The target is an acyl carrier protein from Paenibacillus, with the sequence: MDIGNQVRMLMSVDGCGILQAGEIQDTRTLYDIGLDSLRFMELVILLEERFGIELPDDILEVEPETMVSDIIGAVEACLIKKREQSSYGLTGDEANG

The starting design is a 63-residue minibinder, with the sequence: PPSLEEIITEAILAALRSILEELAASGFWAHQENLADGIRFLREQLKDFKNEIRREAKKEKKQ

A model of the two together, with the target as the first chain:
């Protein structure tokens, strides 16, 4: 599974954005590809639901220089951390149906 | 009929749209600090909403 492709798809017209997925390059900024604050908020939720992660607060404070690759990297880091926690840390609460 | 995962996804998207519309109408986006708080609020609402939808889907699946 290619995480970067899925993230770029969610940033595109197939998700919350206005460009085709092929126009979204890792070195472009979020503002450059047309993501305003509202679309970015939608993007965060889409990413968290798609990958089952919770993005860190640093990502939630978007900056003009935040790039597509920064978001992809944050998603990848969260997935690595989630996998490590699942291996040794128990979920604790049983609230799962 | 849609699967449980599809029901949850559709409900999350609908709740997200409703919350984003209310935030925009209130001028929420005028403050950068509110973006992070808004996302945290959305996470909590979606977590509770998913649990509620799972309970309702289990009740209907018994039919």
């Amino acid at each position: 599974m290619d995480i970067g492709n899925q993230v770029r798809m969610l940033m595109s017209v197939d998700g919350c954005g206005i460009l085709q997925a092929g126009e979204i390059q890792d070195t472009r900024t979020l503002y450059d590809i047309g993501l305003d604050s509202l679309r970015f908020m939608e993007l965060v939720i889409l990413l968290e639901e798609r990958f089952g992660i919770e993005l860190p607060d640093d990502i939630l404070e978007v900056e003009p220089e935040t790039m597509v690759s920064d978001i992809i990297g944050a998603v990848e880091a969260c997935l690595i951390k989630k996998r490590e926690q699942s291996s040794y840390g128990l979920t604790g609460d049983e609230a799962n149906g | 009929p849609p699967s449980l995962e599809e029901i949850i996804t559709e409900a999350i998207l609908a709740a997200l749209r409703s919350i984003l519309e209310e935030l925009a109408a209130s001028g929420f986006w005028a403050h950068q600090e509110n973006l992070a708080d808004g996302i945290r609020f959305l996470r909590e609402q979606l977590k509770d909403f998913k649990n509620e939808i799972r309970r309702e889907a289990k009740k209907e699946k018994k039919q």

The site is largely helical. The target offers a hydrophobic patch of Leu38, Phe40, Met41, Val44, Ile45, Leu46 and Leu60, together with Ser37 and acidic residues including Glu42, Glu48, Glu49, Glu54 and Asp57. The binder has two helices joined by a loop, and initially cannot be placed reliably on the target. All structures and binding effects described here are predicted by computation rather than measured. Each step modifies the best design so far, the incumbent, and is compared with it.

The first step makes L35M and R43S in the binder's second helix and comes out behind in the prediction. Neither design has a dependable placement, so contacts cannot explain the difference. The starting design remains the incumbent.

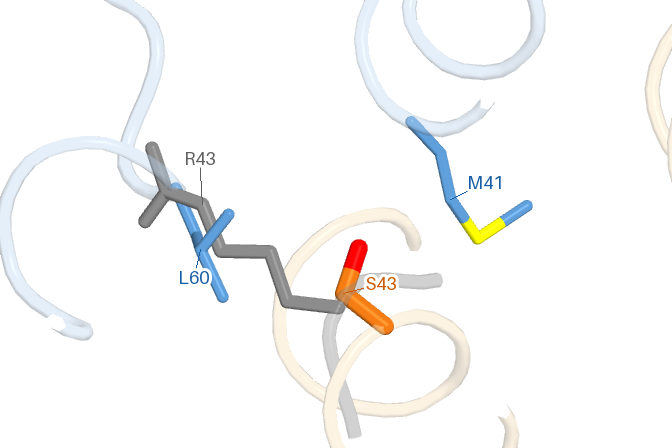
R43S near target Met41 and Leu60, with the old side chain in gray, the new one in orange and target residues in blue. Only one of the repeated predictions is pictured each time, with dashes for its possible hydrogen bonds; some don't hold up in repeat predictions, and the text doesn't count them.

L13I in the first helix, with W29V in the loop, comes out ahead, and both changes are kept. The binder now has a defined position, with Ile13 against target Leu46, a natural pairing of aliphatic side chains. Val29 makes no lasting contact, but removing the tryptophan could matter as much as adding the isoleucine.

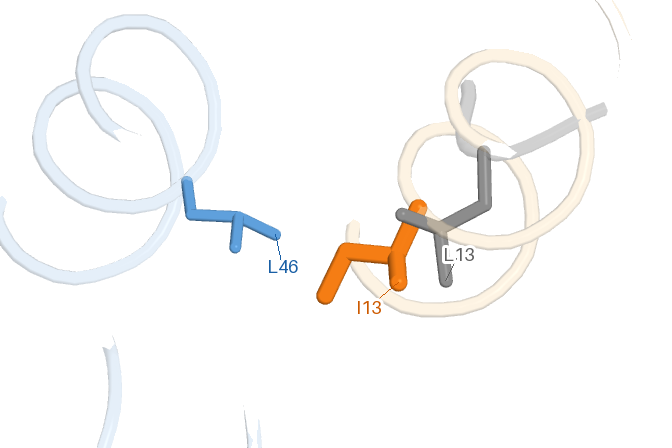
L13I beside target Leu46.

The next step, L35Q and K50R in the second helix, also finishes ahead and becomes the incumbent. Binder Leu35 rested against target Ser37, Phe40, Met41 and Val62. Glutamine still packs against the first three, while adding hydrogen bonds to target Ser37 and the backbone of Leu60 and Val62. Its amide appears to suit polar groups that leucine cannot satisfy. Binder Arg50 preserves the lysine's salt bridge with target Glu49 and may also contribute.

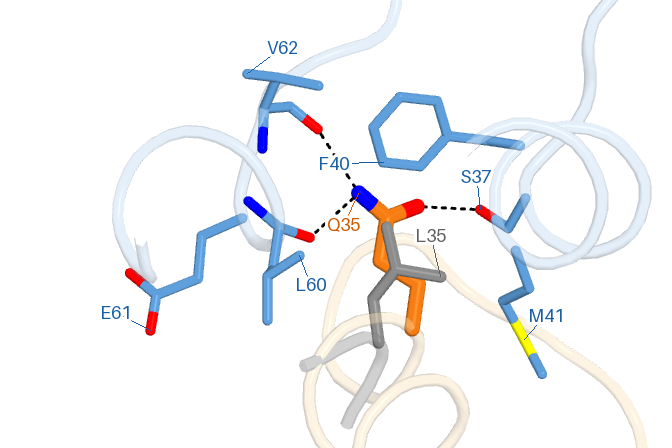
L35Q among target Ser37, Phe40, Met41, Leu60 and Val62.

A36F with L42V, both in the second helix, falls far behind and is discarded. In the incumbent, Ala36 meets target Leu60, and Leu42 covers target Met41 and Ile45; the variant can no longer be placed with confidence. A ring may crowd the first position, or the shorter valine may underfill the second.

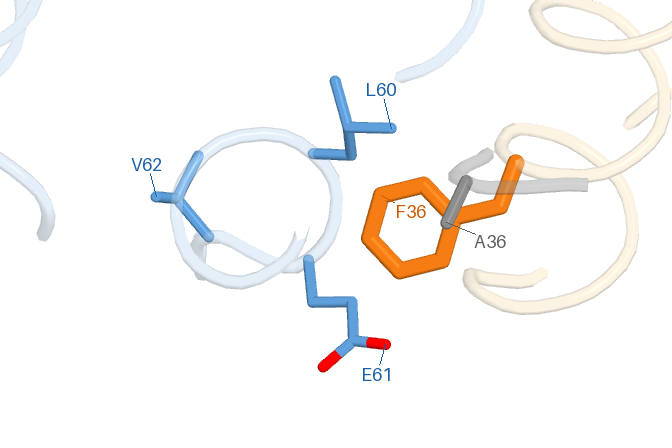
A36F near target Leu60, Glu61 and Val62.

With L20H and R50N, one in each helix, the design comes out behind. Binder position 20 shifts its packing from target Glu42 to Leu38. Neutral Asn50 hydrogen-bonds to target Glu49 but gives up the salt bridge, and binder Gln35 loses its hydrogen bond to target Ser37. These losses may outweigh new polar contacts from binder Glu5 and Thr9 to the target's own Arg50.

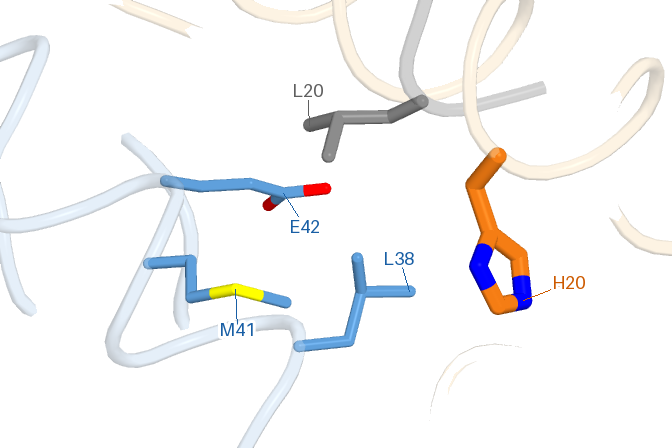
L20H with target Leu38, Met41 and Glu42.

Q32A in the loop and A36M in the second helix likewise leave the design behind the incumbent. Binder Gln32 hydrogen-bonded through its backbone to target Ser37, bonded to the backbone of Glu61 and lay against Glu63; alanine retains none of this. Binder Met36 reaches target Glu61 as well as Leu60, but binder Gln35 loses its bond to the Leu60 backbone. The added packing seems a poor exchange for this polar network.

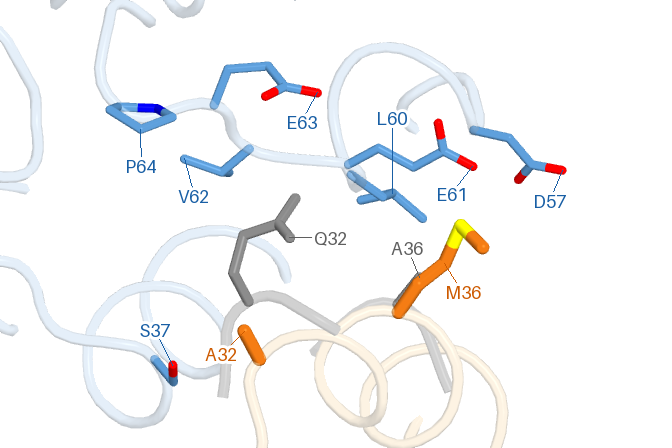
Q32A and A36M with target Ser37, Leu60, Glu61 and Glu63.

The prediction puts T9S with H31N ahead, and both are carried forward. In the loop, binder His31 only grazed target Ser37, whereas Asn31 forms a backbone hydrogen bond to it, perhaps because the smaller residue lets the loop settle differently. Position 9 in the first helix has no persistent target contact before or after, although an indirect effect is possible.

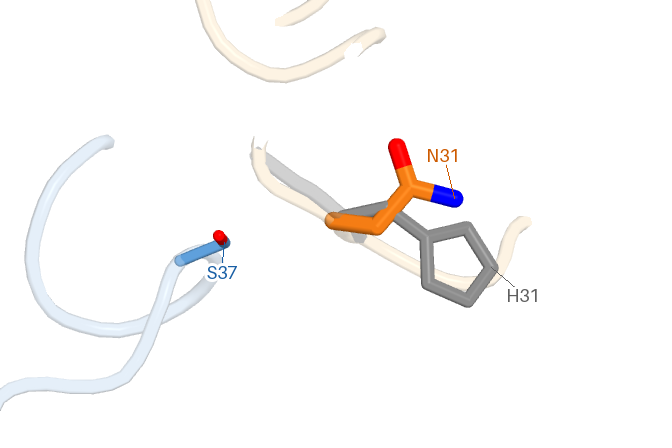
H31N beside target Ser37.

L20I, E21Q and K47E together come out ahead and give a new incumbent. In the first helix, Ile20 keeps the leucine's contact with target Glu42 and adds target Leu38, which binder Phe28 now also meets. Better burial of that leucine is a plausible reason. Binder positions 21 and 47 make no steady contact in either design, but both change charge, so the isoleucine cannot take sole credit.

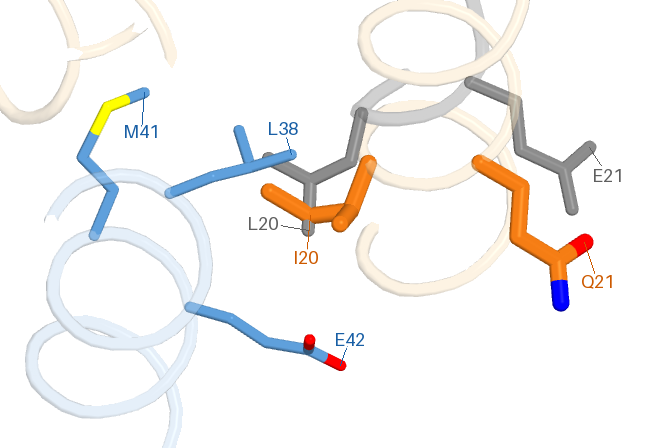
L20I and E21Q with target Leu38, Met41 and Glu42.

Combining I7L, F28L and A36I sends the design far behind. Binder position 7 stays out of the interface, while leucine at 28 loses the ring's contact with target Leu38. Binder Ile36 touches target Asp57, Leu60 and Glu61, yet the loop loosens: Ala30 leaves target Ser37 and Leu38, and Gln32 loses its backbone bond to Ser37. A new salt bridge from binder Arg17 to target Glu42 apparently does not compensate.

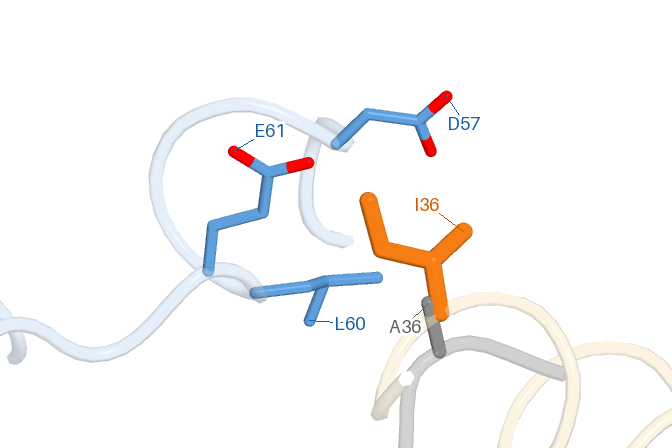
A36I with target Asp57, Leu60 and Glu61.

A36I paired with L46R also ends far behind. The binder's Leu46, in the second helix, only brushed target Ile45; arginine there forms a salt bridge with target Glu48, and Ile36 adds contact with target Glu61. However, binder Leu16 loses target Glu42 and Leu46, and binder Phe28 loses target Leu38. The larger side chains may shift the binder at the expense of existing packing.

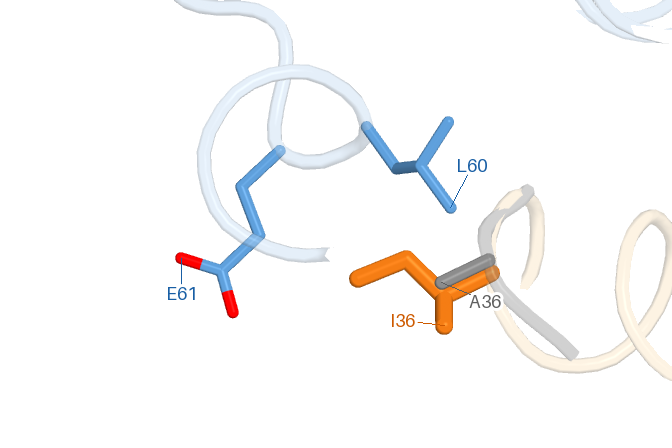
A36I beside target Leu60 and Glu61.

F28I and L42V come out far behind in the prediction. Binder Ile28 scarcely reaches target Leu38, and Val42 keeps target Ile45 but loses Met41. Binder Ile20 and Ala30 also part from target Leu38. Both replacements are smaller and branch close to the backbone, which probably leaves them short of the hydrophobic surface their predecessors covered.

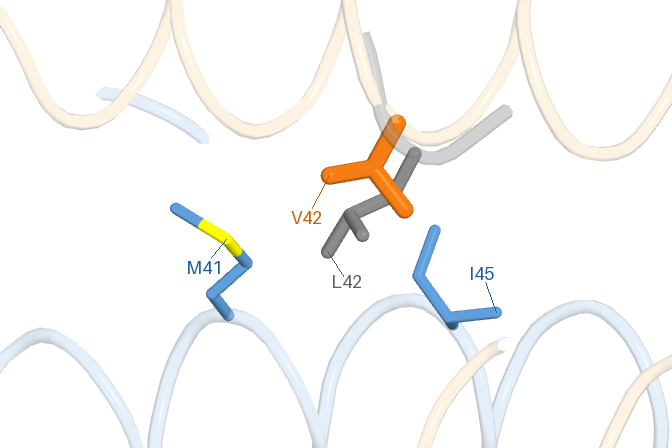
L42V with target Met41 and Ile45.

The step that introduces R17K and R43V falls far behind too. Binder Arg17, in the first helix, made only glancing contact with target Gly15 and Glu42. Arg43, in the second, formed salt bridges with target Glu48 and Glu54 and a hydrogen bond to the Leu55 backbone. Valine can supply none of these, and the variant has no reliable placement. Losing Arg43 is the likelier cause, although the changes are not tested separately.

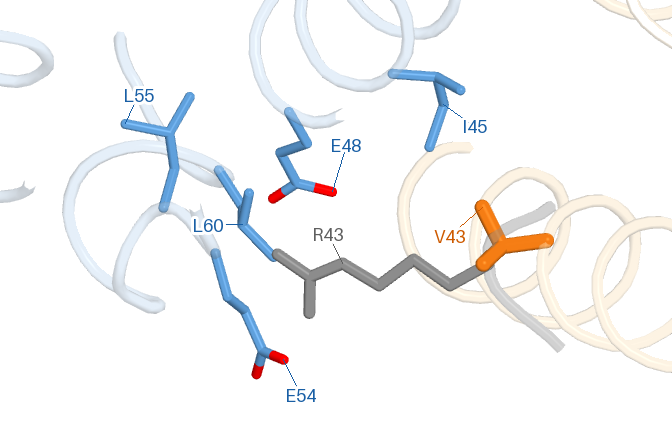
R43V among target Ile45, Glu48, Glu54, Leu55 and Leu60.

L42F with R50Y lands far behind the incumbent. Binder Phe42 meets target Met41 and Ile45, as leucine did, but Tyr50 loses the salt bridge with target Glu49 and finds no steady partner. Binder Leu16 and Phe28 also lose packing. The missing positive charge, the added bulk at 42, or both may be responsible.

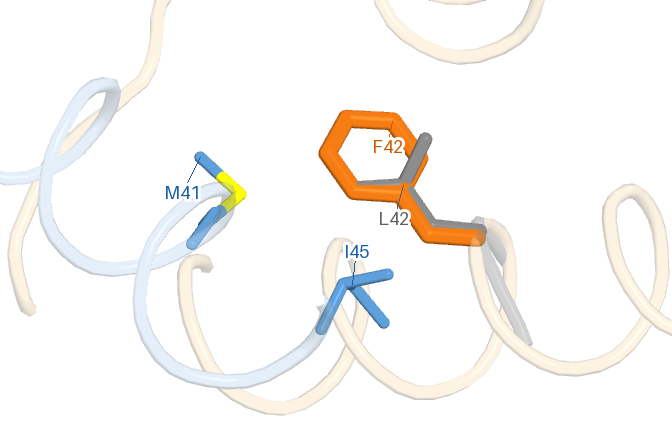
L42F with target Met41 and Ile45.

For S18A, A30E and A36I, the predicted result is again far behind. Binder position 18 has no stable target contact either way. In the loop, Ala30 fitted against target Ser37 and Leu38, whereas glutamate merely skims Ser37 and brings negative charge toward an acidic protein. Binder Ile36 again adds target Glu61, but Gln32 loses its bonds to target Ser37 and Glu61 while gaining one to the Val62 backbone. Either enlarged side chain could be displacing the loop.

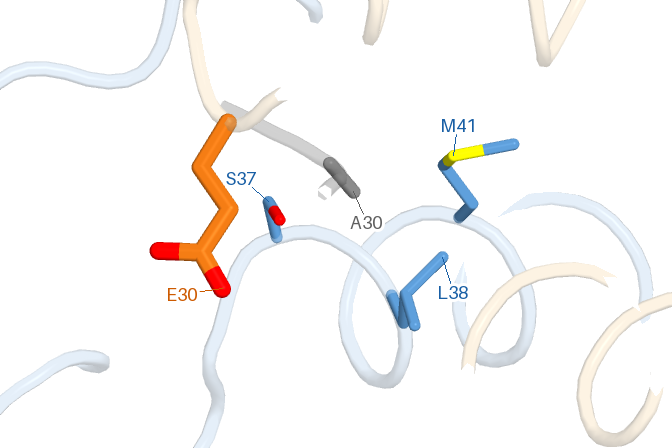
A30E near target Ser37, Leu38 and Met41.

Q35N and L46R put the design far behind. Asparagine retains the amide at binder position 35 but is one methylene shorter, and the hydrogen bonds to target Ser37, Leu60 and Val62 give way to faint contacts. This suggests that reach matters as well as polarity. Binder Arg46 again pairs with target Glu48, and again binder Leu16 loses target Glu42 and Leu46.

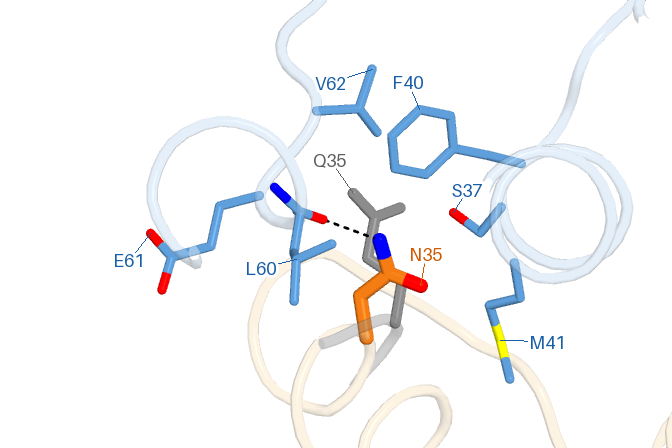
Q35N among target Ser37, Phe40, Met41, Leu60 and Val62.

The variant with L16S and Q35M comes out far behind. In the first helix, binder Leu16 spanned target Glu42, Ile45 and Leu46; the small, polar serine meets only Ile45. Binder Met35 preserves packing against target Ser37, Phe40 and Met41 but makes none of the glutamine's hydrogen bonds, and binder Gln32 loses its bonds too. Length without the amide seems insufficient, although the loss at 16 may share the blame.

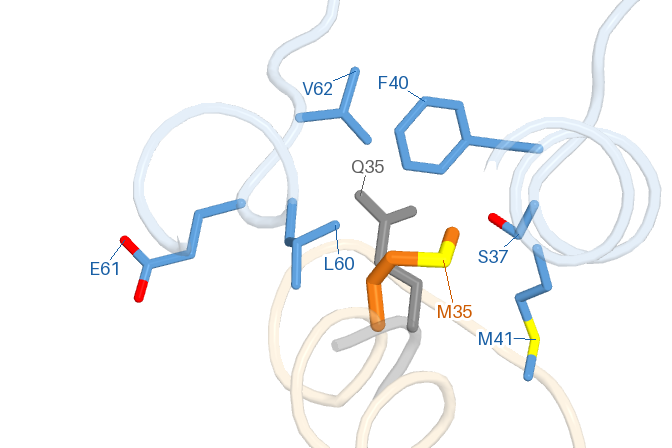
Q35M among target Ser37, Phe40, Met41, Leu60 and Val62.

Q32Y with I39F finishes far behind in the prediction. Tyrosine in the loop loses the glutamine's contacts with target Ser37, Glu61 and Glu63. In the second helix, Phe39 touches the same target residues as isoleucine did: Phe40, Met41, Val44 and Leu60. Nearby, binder Gln35 loses its bonds to target Ser37 and Leu60, perhaps through crowding by the ring or rearrangement of the loop.

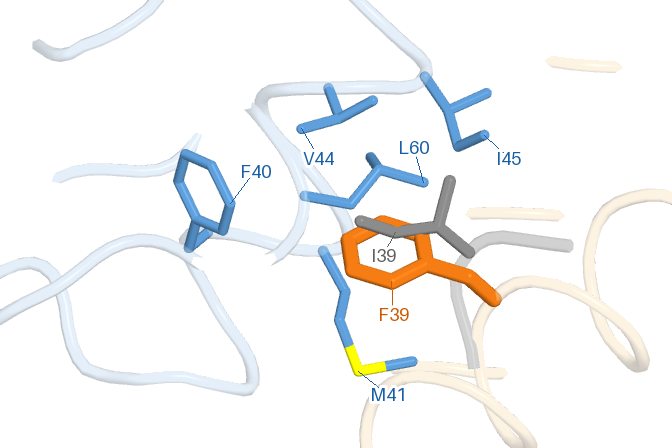
I39F among target Phe40, Met41, Val44, Ile45 and Leu60.

The best design overall is therefore the incumbent from the eighth step, carrying T9S, L13I, L20I, E21Q, W29V, H31N, L35Q, K47E and K50R. It comes out far ahead of the start, with a confidently predicted interface.

Its sequence is: PPSLEEIISEAIIAALRSIIQELAASGFVANQENQADGIRFLREQLEDFRNEIRREAKKEKKQ

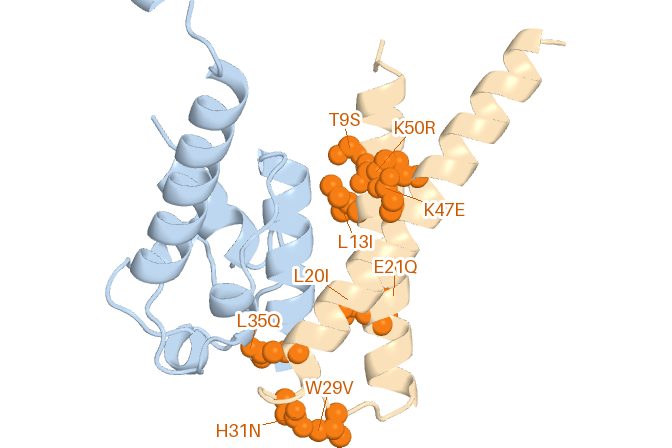
The final complex, with the target in pale blue, the binder in pale orange and side chains that differ from the start as orange spheres.

Against this target, the predictions favor closely fitted hydrophobic side chains bordered by polar contacts. On the binder's first helix and loop, Ile13 and Leu16 cover target Leu46, while Ile20, Leu23, Phe28 and Ala30 surround target Leu38. On the second helix, Ile39 and Leu42 together cover target Phe40, Met41, Val44 and Ile45, and the small Ala36 sits against target Leu60. Glutamines at binder positions 32 and 35 supply hydrogen bonds to target Ser37 and the backbone from Leu60 to Val62. Arginines at binder positions 40, 43 and 50 complement the target's acidic edge, pairing with Asp57, with Glu48 and Glu54, and with Glu49, respectively.

Because every step combines changes, preferences at single positions remain inferences. With that limit, the predictions disfavor enlarging binder Ala30 or Ala36, shrinking Leu16, Phe28 or Leu42, placing rings at 39 or 42, replacing either interface glutamine, and removing the positive charge at 43 or 50. They also favor preserving the existing packing and hydrogen bonds over gaining a salt bridge, such as that of binder Arg46, when those contacts are lost along the way.